An arginine projects from a helix of the target, a plasmid stabilization protein from Actinomycetes, beside a patch of leucines and isoleucines. Other charged side chains and the edge of a strand complete the site, which is the subject of a ranked series of variants of a 90-residue minibinder. All structures and all gains or losses in binding described here are computed, and none has been checked by experiment.

Target sequence: MPQYKVEIAESAIKQLRRIDKPHLARIRAAIDQLATDPRPNGCKLLKDKPGCWRIRVGDYRIIYTIEDDRLVVTVIKVGSRGDVYDRL

Starting binder sequence: PSYLQSMRFLIAALGDDEEGKRLARRIAADPLRTTPEQVRKLLDLAKSSGPSALAWAYLALSEVIAVVKERDPALGEELDRVLDDFFESQ

Computed backbone of the complex, before any changes:
């Protein structure tokens, strides 16, 4: 029930700028919702990156971290499935 | 409107920058009166506040511009150009 602060890392800014406007709107809405539900249905904890979570928005993936003690979510990567999987 | 949530996150990320917060609130209150100079100034203030503020400014302004384009296409295209130019100059 607590509301999380949602921060966006510098690494994600260029990735957000590459996304077509209709898809960007859906991705922004998904990021907004992490403030009230940082572990929504379909989220996944990544095996190879401790503390990193992933949600899907169509063909896009949002990679983020959760700090429950600080109530902070940080979006670190946004990209298509091919781009995101290259070096997590 | 959907840009209001992004503006709230931007305002939080602006921290102590009261000028940036007032500007974000002004744009949110009346998007059709947004000027190119307001867009540039908000982006400058958000950049100086940090990468999270800059990212939220990009997301919020992208939605404001979409709203403006529906009612005033010429203004919307001009604001969109300002947004693109800002990030191309970084």
């Amino acid at each position: 029930m607590p509301q999380y602060k949602v921060e966006i890392a510098e690494s994600a800014i260029k990735q957000l700028r590459r996304i077509d406007k209709p898809h960007l709107a859906r991705i922004r809405a998904a990021i907004d919702q992490l403030a009230t539900d940082p572990r929504p249905n379909g989220c996944k904890l990544l095996k190879d990156k401790p503390g990193c979570w992933r949600i899907r928005v169509g063909d896009y993936r949002i990679i983020y971290t959760i700090e429950d003690d600080r109530l902070v979510v940080t979006v670190i990567k946004v990209g298509s499935r091919g781009d995101v999987y290259d070096r997590l | 409107p959907s840009y209001l949530q992004s503006m709230r996150f931007l305002i939080a990320a602006l921290g102590d920058d009261e000028e940036g917060k007032r500007l974000a609130r002004r744009i949110a209150a009346d998007p059709l009166r947004t000027t190119p100079e307001q867009v540039r100034k908000l982006l400058d203030l958000a950049k100086s506040s940090g990468p999270s503020a800059l990212a939220w400014a990009y997301l919020a302004l992208s939605e404001v511009i979409a709203v403006v384009k529906e009612r005033d296409p010429a203004l919307g295209e001009e604001l969109d150009r300002v947004l693109d130019d800002f990030f191309e100059s970084q």

The arginine is R28, and in the starting model it forms a salt bridge with binder E63. The binder's fourth helix lies across the site, setting L54, A55, W56, Y58 and L59 against target residues that include I8, I13, L16 and L24, while its first and fifth helices reach the margins. Each trial edits the best design so far, called the baseline, and is judged against it.

Trial 1 makes the edit P51I at the start of the binder's fourth helix, where the proline rests against target E10. The variant is a far poorer predicted binder. It cannot be placed reliably on the target, so its contacts are unknown. Proline often suits the first turn of a helix, and the branched isoleucine may disturb that geometry.

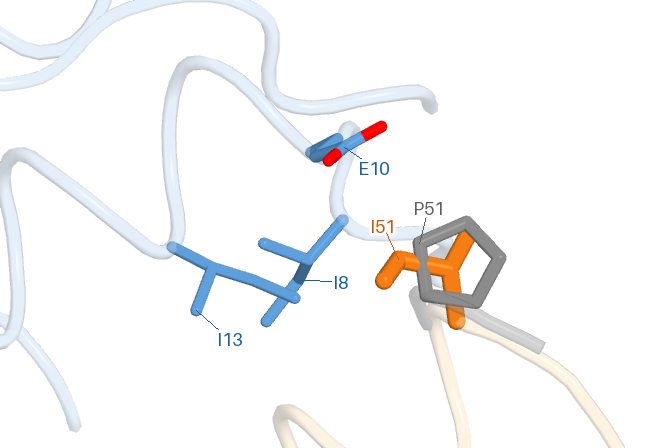
P51I is shown near target I8, E10 and I13, with the old side chain in gray, the new one in orange and target residues in blue. Throughout, dashed lines are the polar contacts of just the one model drawn; the description keeps to bonds found in a majority of the models.

Trial 2 tests D85A in the fifth helix, at an aspartate with no lasting contact with the target. The edit is predicted to boost binding and enters the baseline. Alanine makes no lasting contact either, so the interface does not explain the gain. Its preference for helices, or the removal of a charge from an acidic stretch of the binder, may help indirectly.

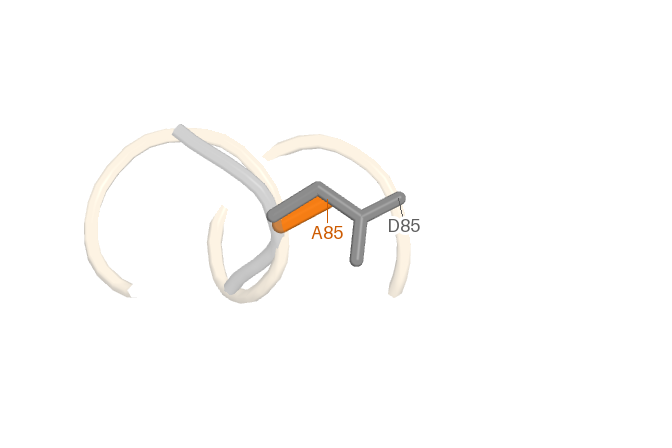
D85A is shown with no target residue near enough to draw.

In trial 3, F87Y adds a hydroxyl to a fifth-helix ring that lies against target R17. This is predicted to diminish binding greatly, and no dependable model of the complex emerges. One possibility is that the hydroxyl would have to shed water without finding a hydrogen-bond partner.

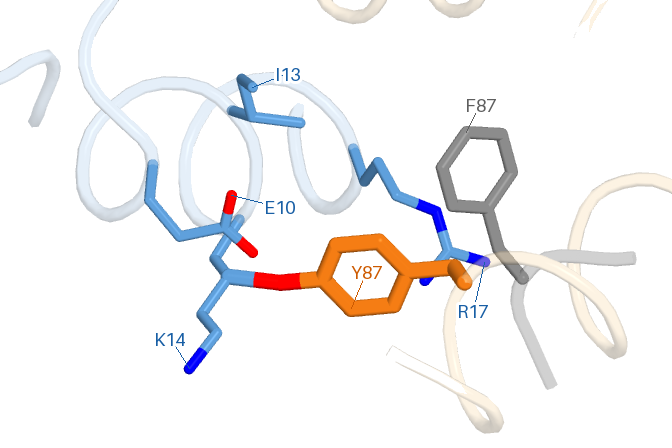
F87Y appears beside target E10, I13, K14 and R17.

Trial 4 combines P51L and W56V in the fourth helix. The proline touches target E10, while the tryptophan covers target V6, I8 and I31 and hydrogen-bonds to the V6 backbone. The result is a much poorer predicted binder, with an uncertain position on the target. Valine has neither the reach nor the side-chain donor of tryptophan, but the loss cannot be apportioned between the edits.

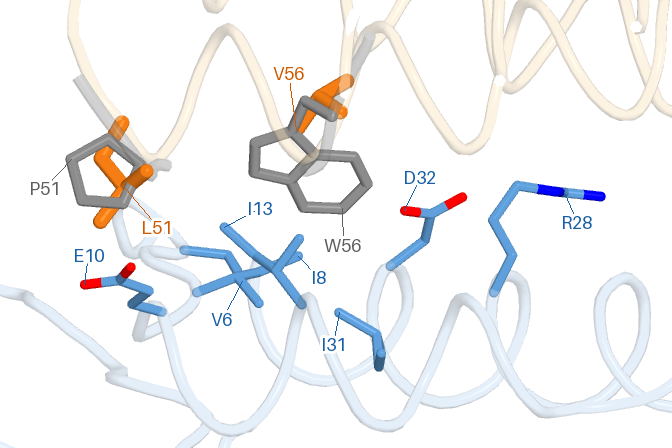
P51L and W56V are shown among target V6, I8, E10, I31 and their neighbors.

Trial 5 introduces S52T, at a fourth-helix serine that touches target E7 and hydrogen-bonds to the backbone of target I8. Predicted binding is about the same, and the baseline stands. Threonine preserves both interactions, as might be expected of another small hydroxyl side chain. Elsewhere, binder L54 gains contact with target I13, while binder F9 loses its packing against target V6 and binder W56 its hydrogen bond there.

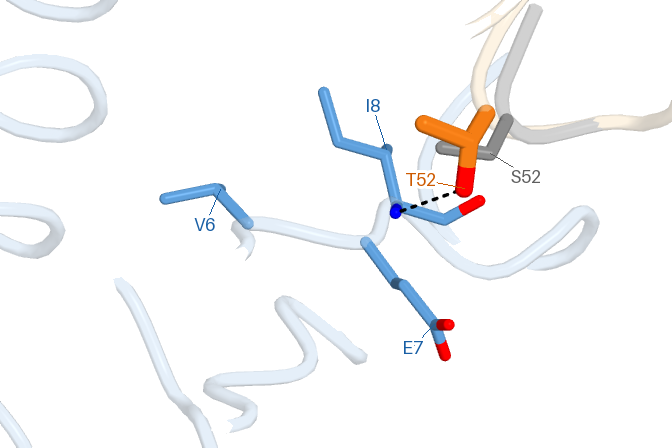
S52T lies alongside target V6, E7 and I8.

Trial 6 turns to the first helix with S6Y, where the serine only grazes target R28 and D32. The edit is predicted to diminish binding sharply. No trustworthy bound arrangement is found, and a likely reason is that the gap between this helix and the target is too narrow for an aromatic ring.

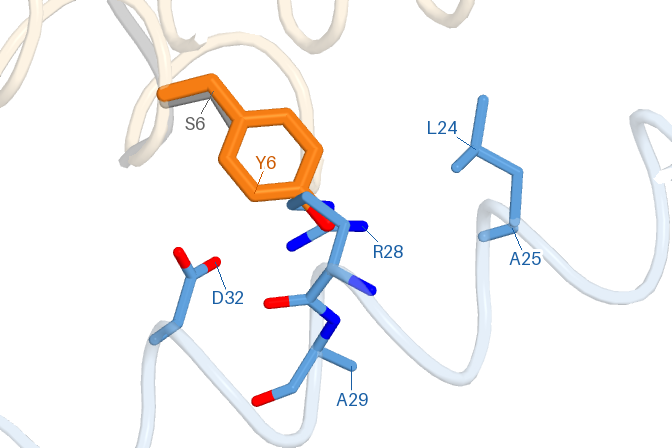
The S6Y variant is overlaid on the earlier design's pose, near target A25, R28, A29 and D32.

In trial 7, S2W replaces a first-helix serine whose backbone hydrogen-bonds to target R28. The variant is a far poorer predicted binder, and its placement is too uncertain to assign contacts. Tryptophan offers the same backbone groups, so the trouble may lie in its bulk or in the loss of a serine suited to starting a helix.

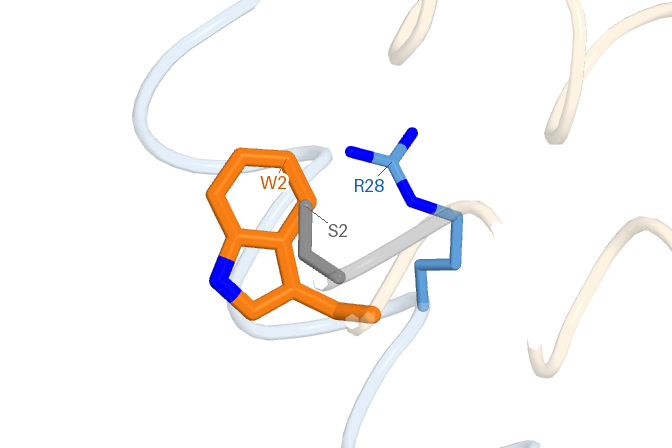
S2W is shown with target R28.

Trial 8 makes L59F in the fourth helix, where leucine sits against target L16, L24 and R28. This edit is predicted to diminish binding. The ring keeps L16 and R28 and reaches target I31, but gives up L24. Although binder L54 gains target I13, binder Q5, F9 and S52 lose their packing against target D32, V6 and E7, respectively, which suggests that the larger residue shifts the fit of this baseline.

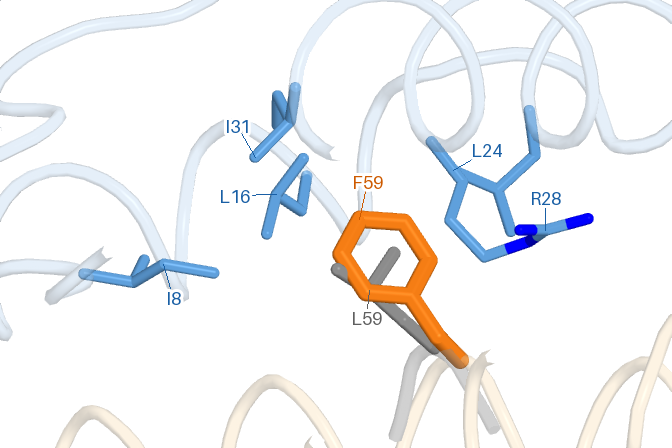
L59F is surrounded by target I8, L16, L24, R28 and I31.

Trial 9 tests S62V, farther along the same helix, at a serine that scarcely reaches target K21 and L24. The variant is a far better predicted binder and becomes the baseline. Valine packs against both residues, probably supplying a compact nonpolar partner for the leucine and for the hydrocarbon stem of the lysine. Binder S52 also gains a backbone-to-backbone hydrogen bond with target I8, and binder L54 meets target I13, although the bond from binder S2 to target R28 is lost.

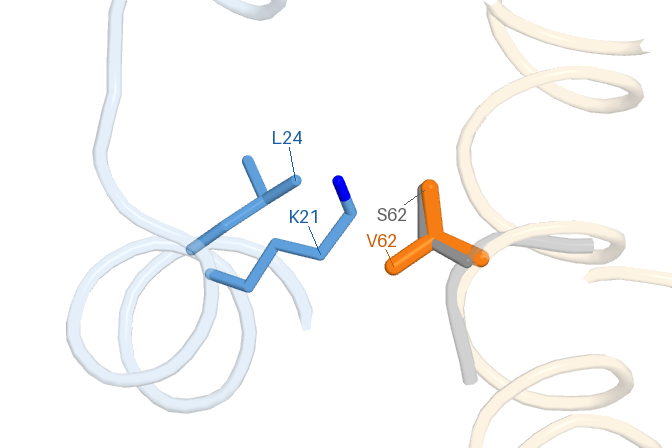
S62V faces target K21 and L24.

In trial 10, P51G removes the proline ring that rests on target E10. The change is predicted to diminish binding. Glycine merely brushes target I8, and the neighboring binder S52 loses its backbone-to-backbone bond with that residue. Since isoleucine also fares poorly here, the value of proline plausibly lies in a compact, rigid shape that positions the end of the helix against the target strand.

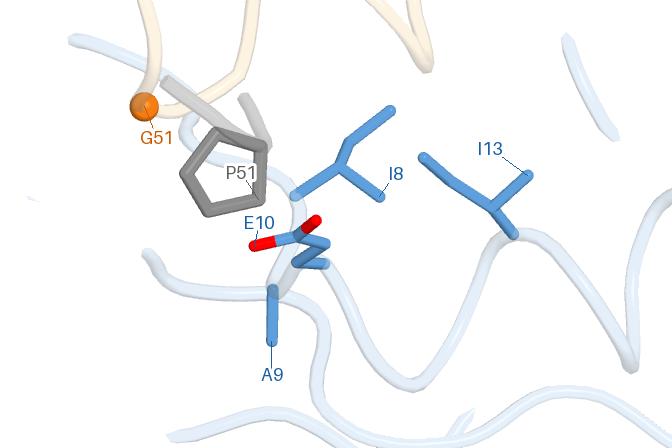
P51G is drawn with target I8, A9, E10 and I13.

Trial 11 makes V62H, exchanging the valine that contacts target K21 and L24. A much poorer predicted binder results. Histidine touches the same residues, so the contacts alone do not account for the difference. Its larger, more polar ring probably matches this surface less well than the methyl groups of valine do.

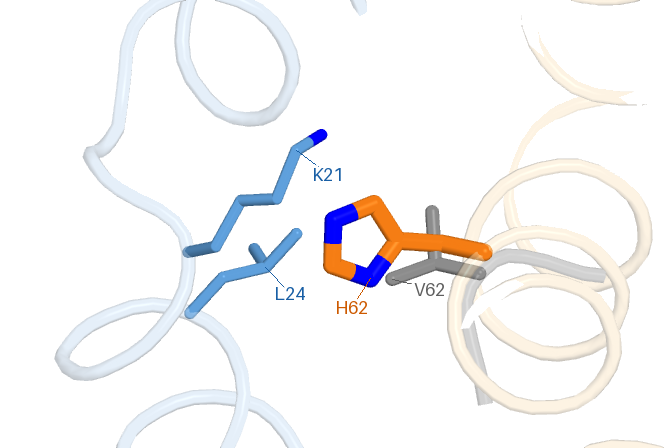
V62H appears next to target K21 and L24.

Trial 12 tests W56Y, at the tryptophan that lies over target V6, I8 and I31 and bonds to the V6 backbone. The edit is predicted to boost binding and is carried forward. Tyrosine keeps the hydrogen bond but packs only against I8. Binder E63 gains contact with target A25, and binder F9 loses target V6. The contacts give no clear reason for the gain, though a smaller ring that still carries a donor may let the helix settle more comfortably.

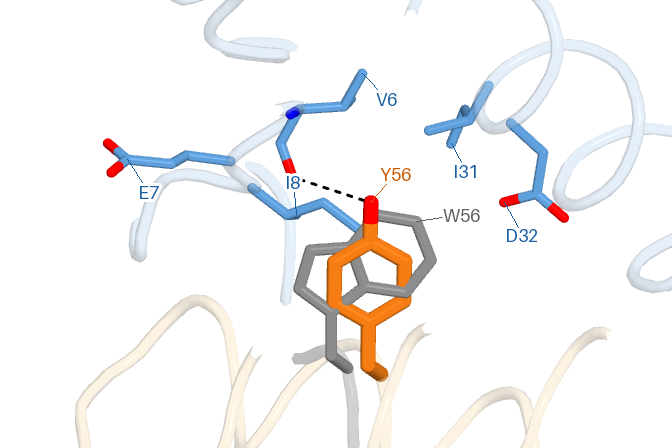
W56Y is shown with target V6, E7, I8, I31 and D32.

Trial 13 applies S52T to this baseline, in which the serine touches target E7 and bonds to the target I8 backbone through both its side chain and its own backbone. Predicted binding hardly changes, and the edit is not kept. Threonine retains these interactions except for the backbone-to-backbone bond, while binder Y56 moves its hydrogen bond from target V6 to target D32. The two arrangements appear to be of similar worth.

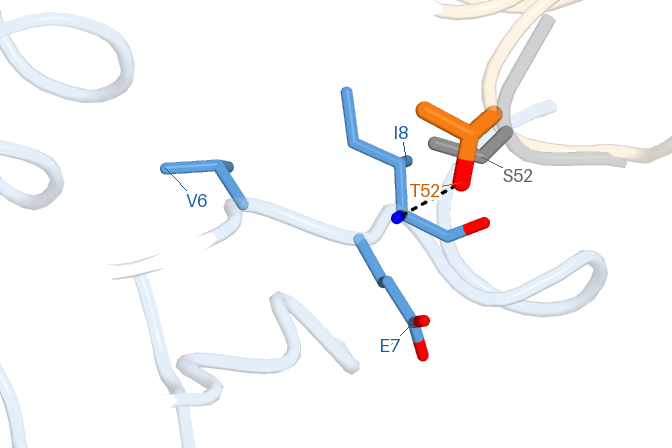
S52T is seen against target V6, E7 and I8.

Trial 14 pairs S6A with S52T. In the baseline, binder S6 hydrogen-bonds to target R28, and binder S52 engages target E7 and I8. The pair gives a better predicted binder, and both edits join the baseline. Alanine packs against R28, and threonine behaves as in trial 13. Binder Y56 again switches its bond to target D32 and now also leans on R28, while binder F9 regains target V6. Because S52T alone is neutral on the same baseline, the gain probably comes from S6A, by itself or in concert with threonine. A methyl group may fit along the arginine's stem where a tyrosine ring cannot.

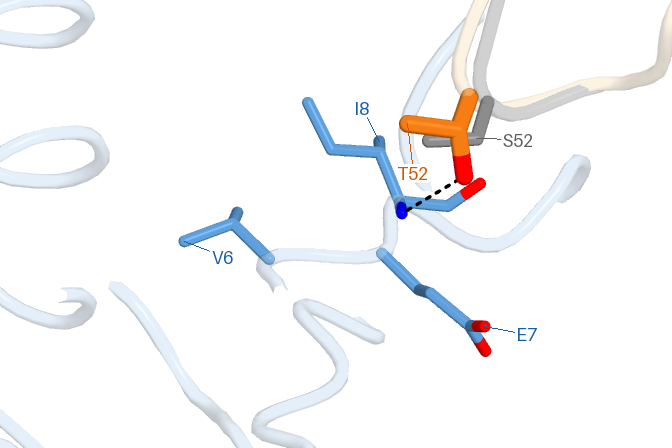
The S52T edit of this pair is shown with target V6, E7 and I8.

Trial 15 returns to L59F, with the leucine still against target L16, L24 and R28. Predicted binding is essentially unchanged, so leucine stays. Phenylalanine adds target I31 without surrendering L24, and binder E63 gains packing against R28. The contrast with trial 8 suggests that the cost of a larger side chain depends on the residues around it.

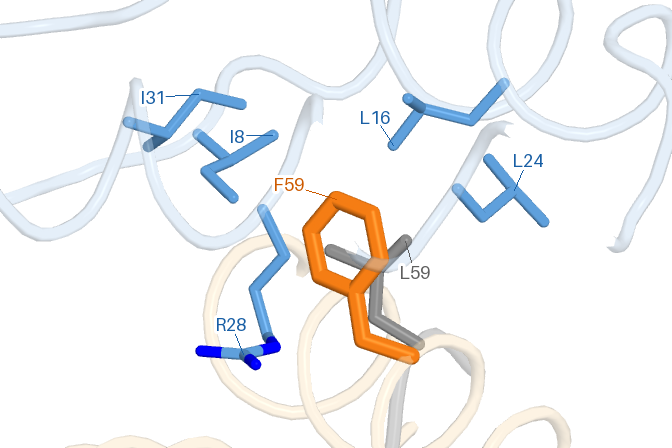
L59F is drawn among target I8, L16, L24, R28 and I31.

In trial 16, Q5E alters a first-helix glutamine that hydrogen-bonds to target D32. The variant is neither a better nor a poorer predicted binder, and the baseline holds. The hydrogen bond gives way to a pair of nearby negative charges. That would ordinarily be unfavorable, but water may screen the repulsion at this margin of the interface.

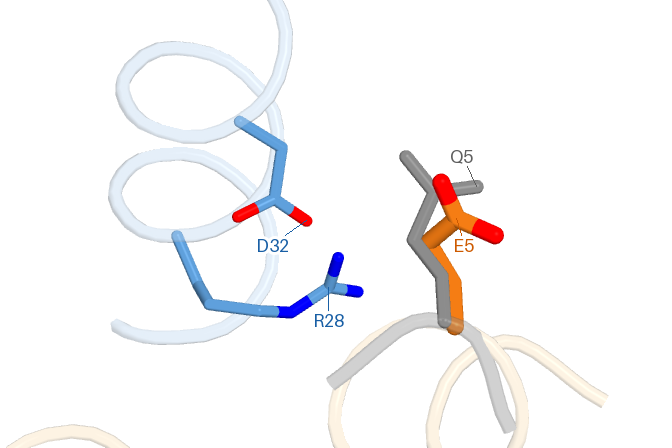
Q5E sits near target R28 and D32.

Trial 17 makes E63W, at the fourth-helix glutamate that touches target A25 and forms the salt bridge with target R28. This is predicted to diminish binding severely. Tryptophan contacts target K21 and A25, but the bridge is gone. Binder A6 and Y56 both lose R28, binder F9 loses target V6, and binder K69 comes close to the like-charged K21. The glutamate may therefore both balance the arginine's charge and hold it where other residues can pack against it.

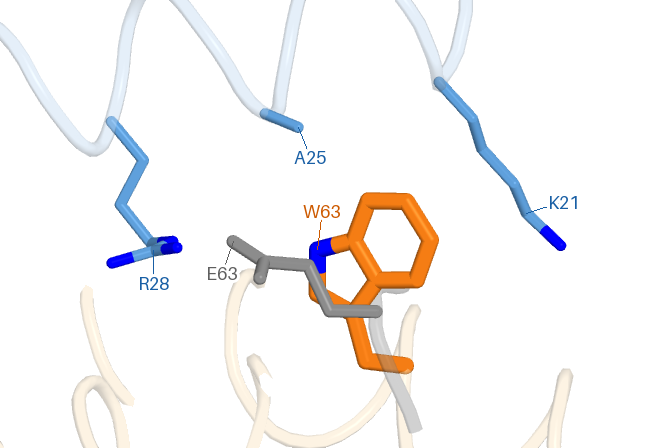
E63W is shown beside target K21, A25 and R28.

Trial 18 tests D84Y, at a fifth-helix aspartate that forms a salt bridge with target K21. Predicted binding stays about level, and aspartate is retained. Tyrosine finds no persistent partner on the target, while binder S2 gains a hydrogen bond to target R28. The lost bridge may matter little because binder D80 can also pair with that lysine.

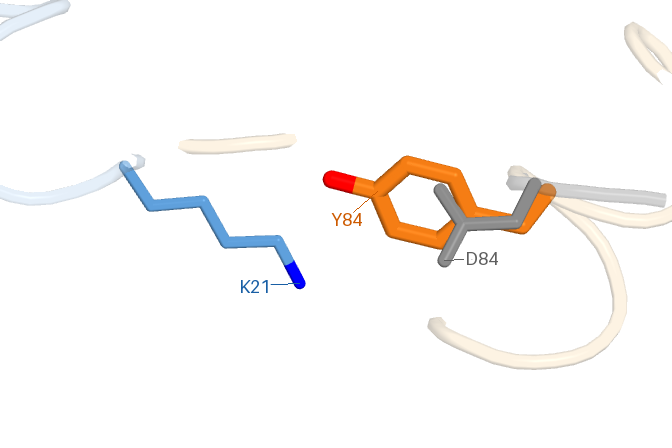
D84Y is drawn with target K21.

Trial 19 combines Q5E and L59F, replacing the glutamine bonded to target D32 and the leucine set against target L16, L24 and R28. Together they leave predicted binding much as it is, and neither is adopted. Glutamate again sits near the negative charge of D32, phenylalanine adds target I31, and binder E63 packs against R28. Each edit appears to behave as it does alone on this baseline.

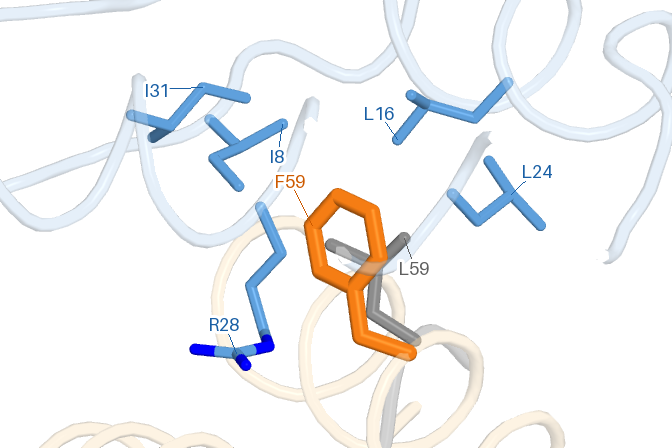
The L59F edit of this pair appears with target I8, L16, L24, R28 and I31.

The best design overall is the baseline set in trial 14, which carries S6A, S52T, W56Y, S62V and D85A. It is a far better predicted binder than the start, and its interface is modelled with confidence.

Final binder sequence: PSYLQAMRFLIAALGDDEEGKRLARRIAADPLRTTPEQVRKLLDLAKSSGPTALAYAYLALVEVIAVVKERDPALGEELDRVLDAFFESQ

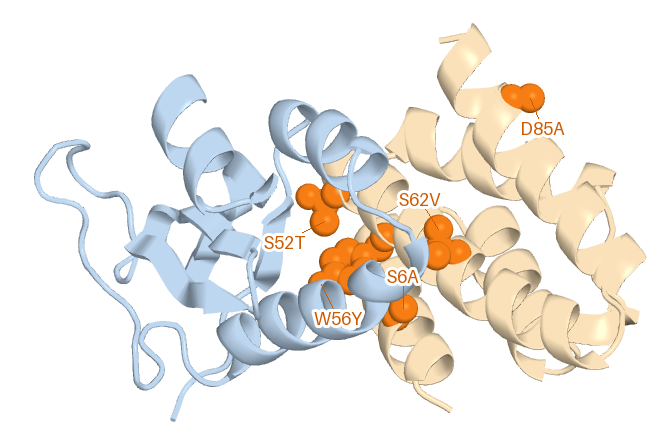
The whole final complex is shown with the target in pale blue, the binder in pale orange and the side chains that differ from the start as orange spheres.

Against this target, the predictions favor a helix with a closely fitted, largely nonpolar face. Binder L54, A55, Y58 and L59 cover target I8, I13, L16 and L24, and valine at binder position 62 extends that face far better than serine or histidine. At the target strand, the preferred binder residues are proline at 51, a small hydroxyl side chain at 52, and tyrosine over tryptophan at 56. Target R28 is best served by a salt bridge from binder E63 together with packing from A6, Y56 and L59. At the margins, binder F9 lies against target V6, D32 and A35, binder F87 meets target R17, and fifth-helix aspartates pair with target K21. Away from the contacts, alanine is favored over aspartate at binder position 85.

The predictions tolerate glutamate at binder position 5 and tyrosine at 84, while phenylalanine at 59 is neutral at best. They disfavor large aromatic residues at 2 and 6, replacement of the proline at 51, a polar ring at 62, a hydroxyl on the ring at 87, and the exchange of the glutamate at 63 for aromatic bulk.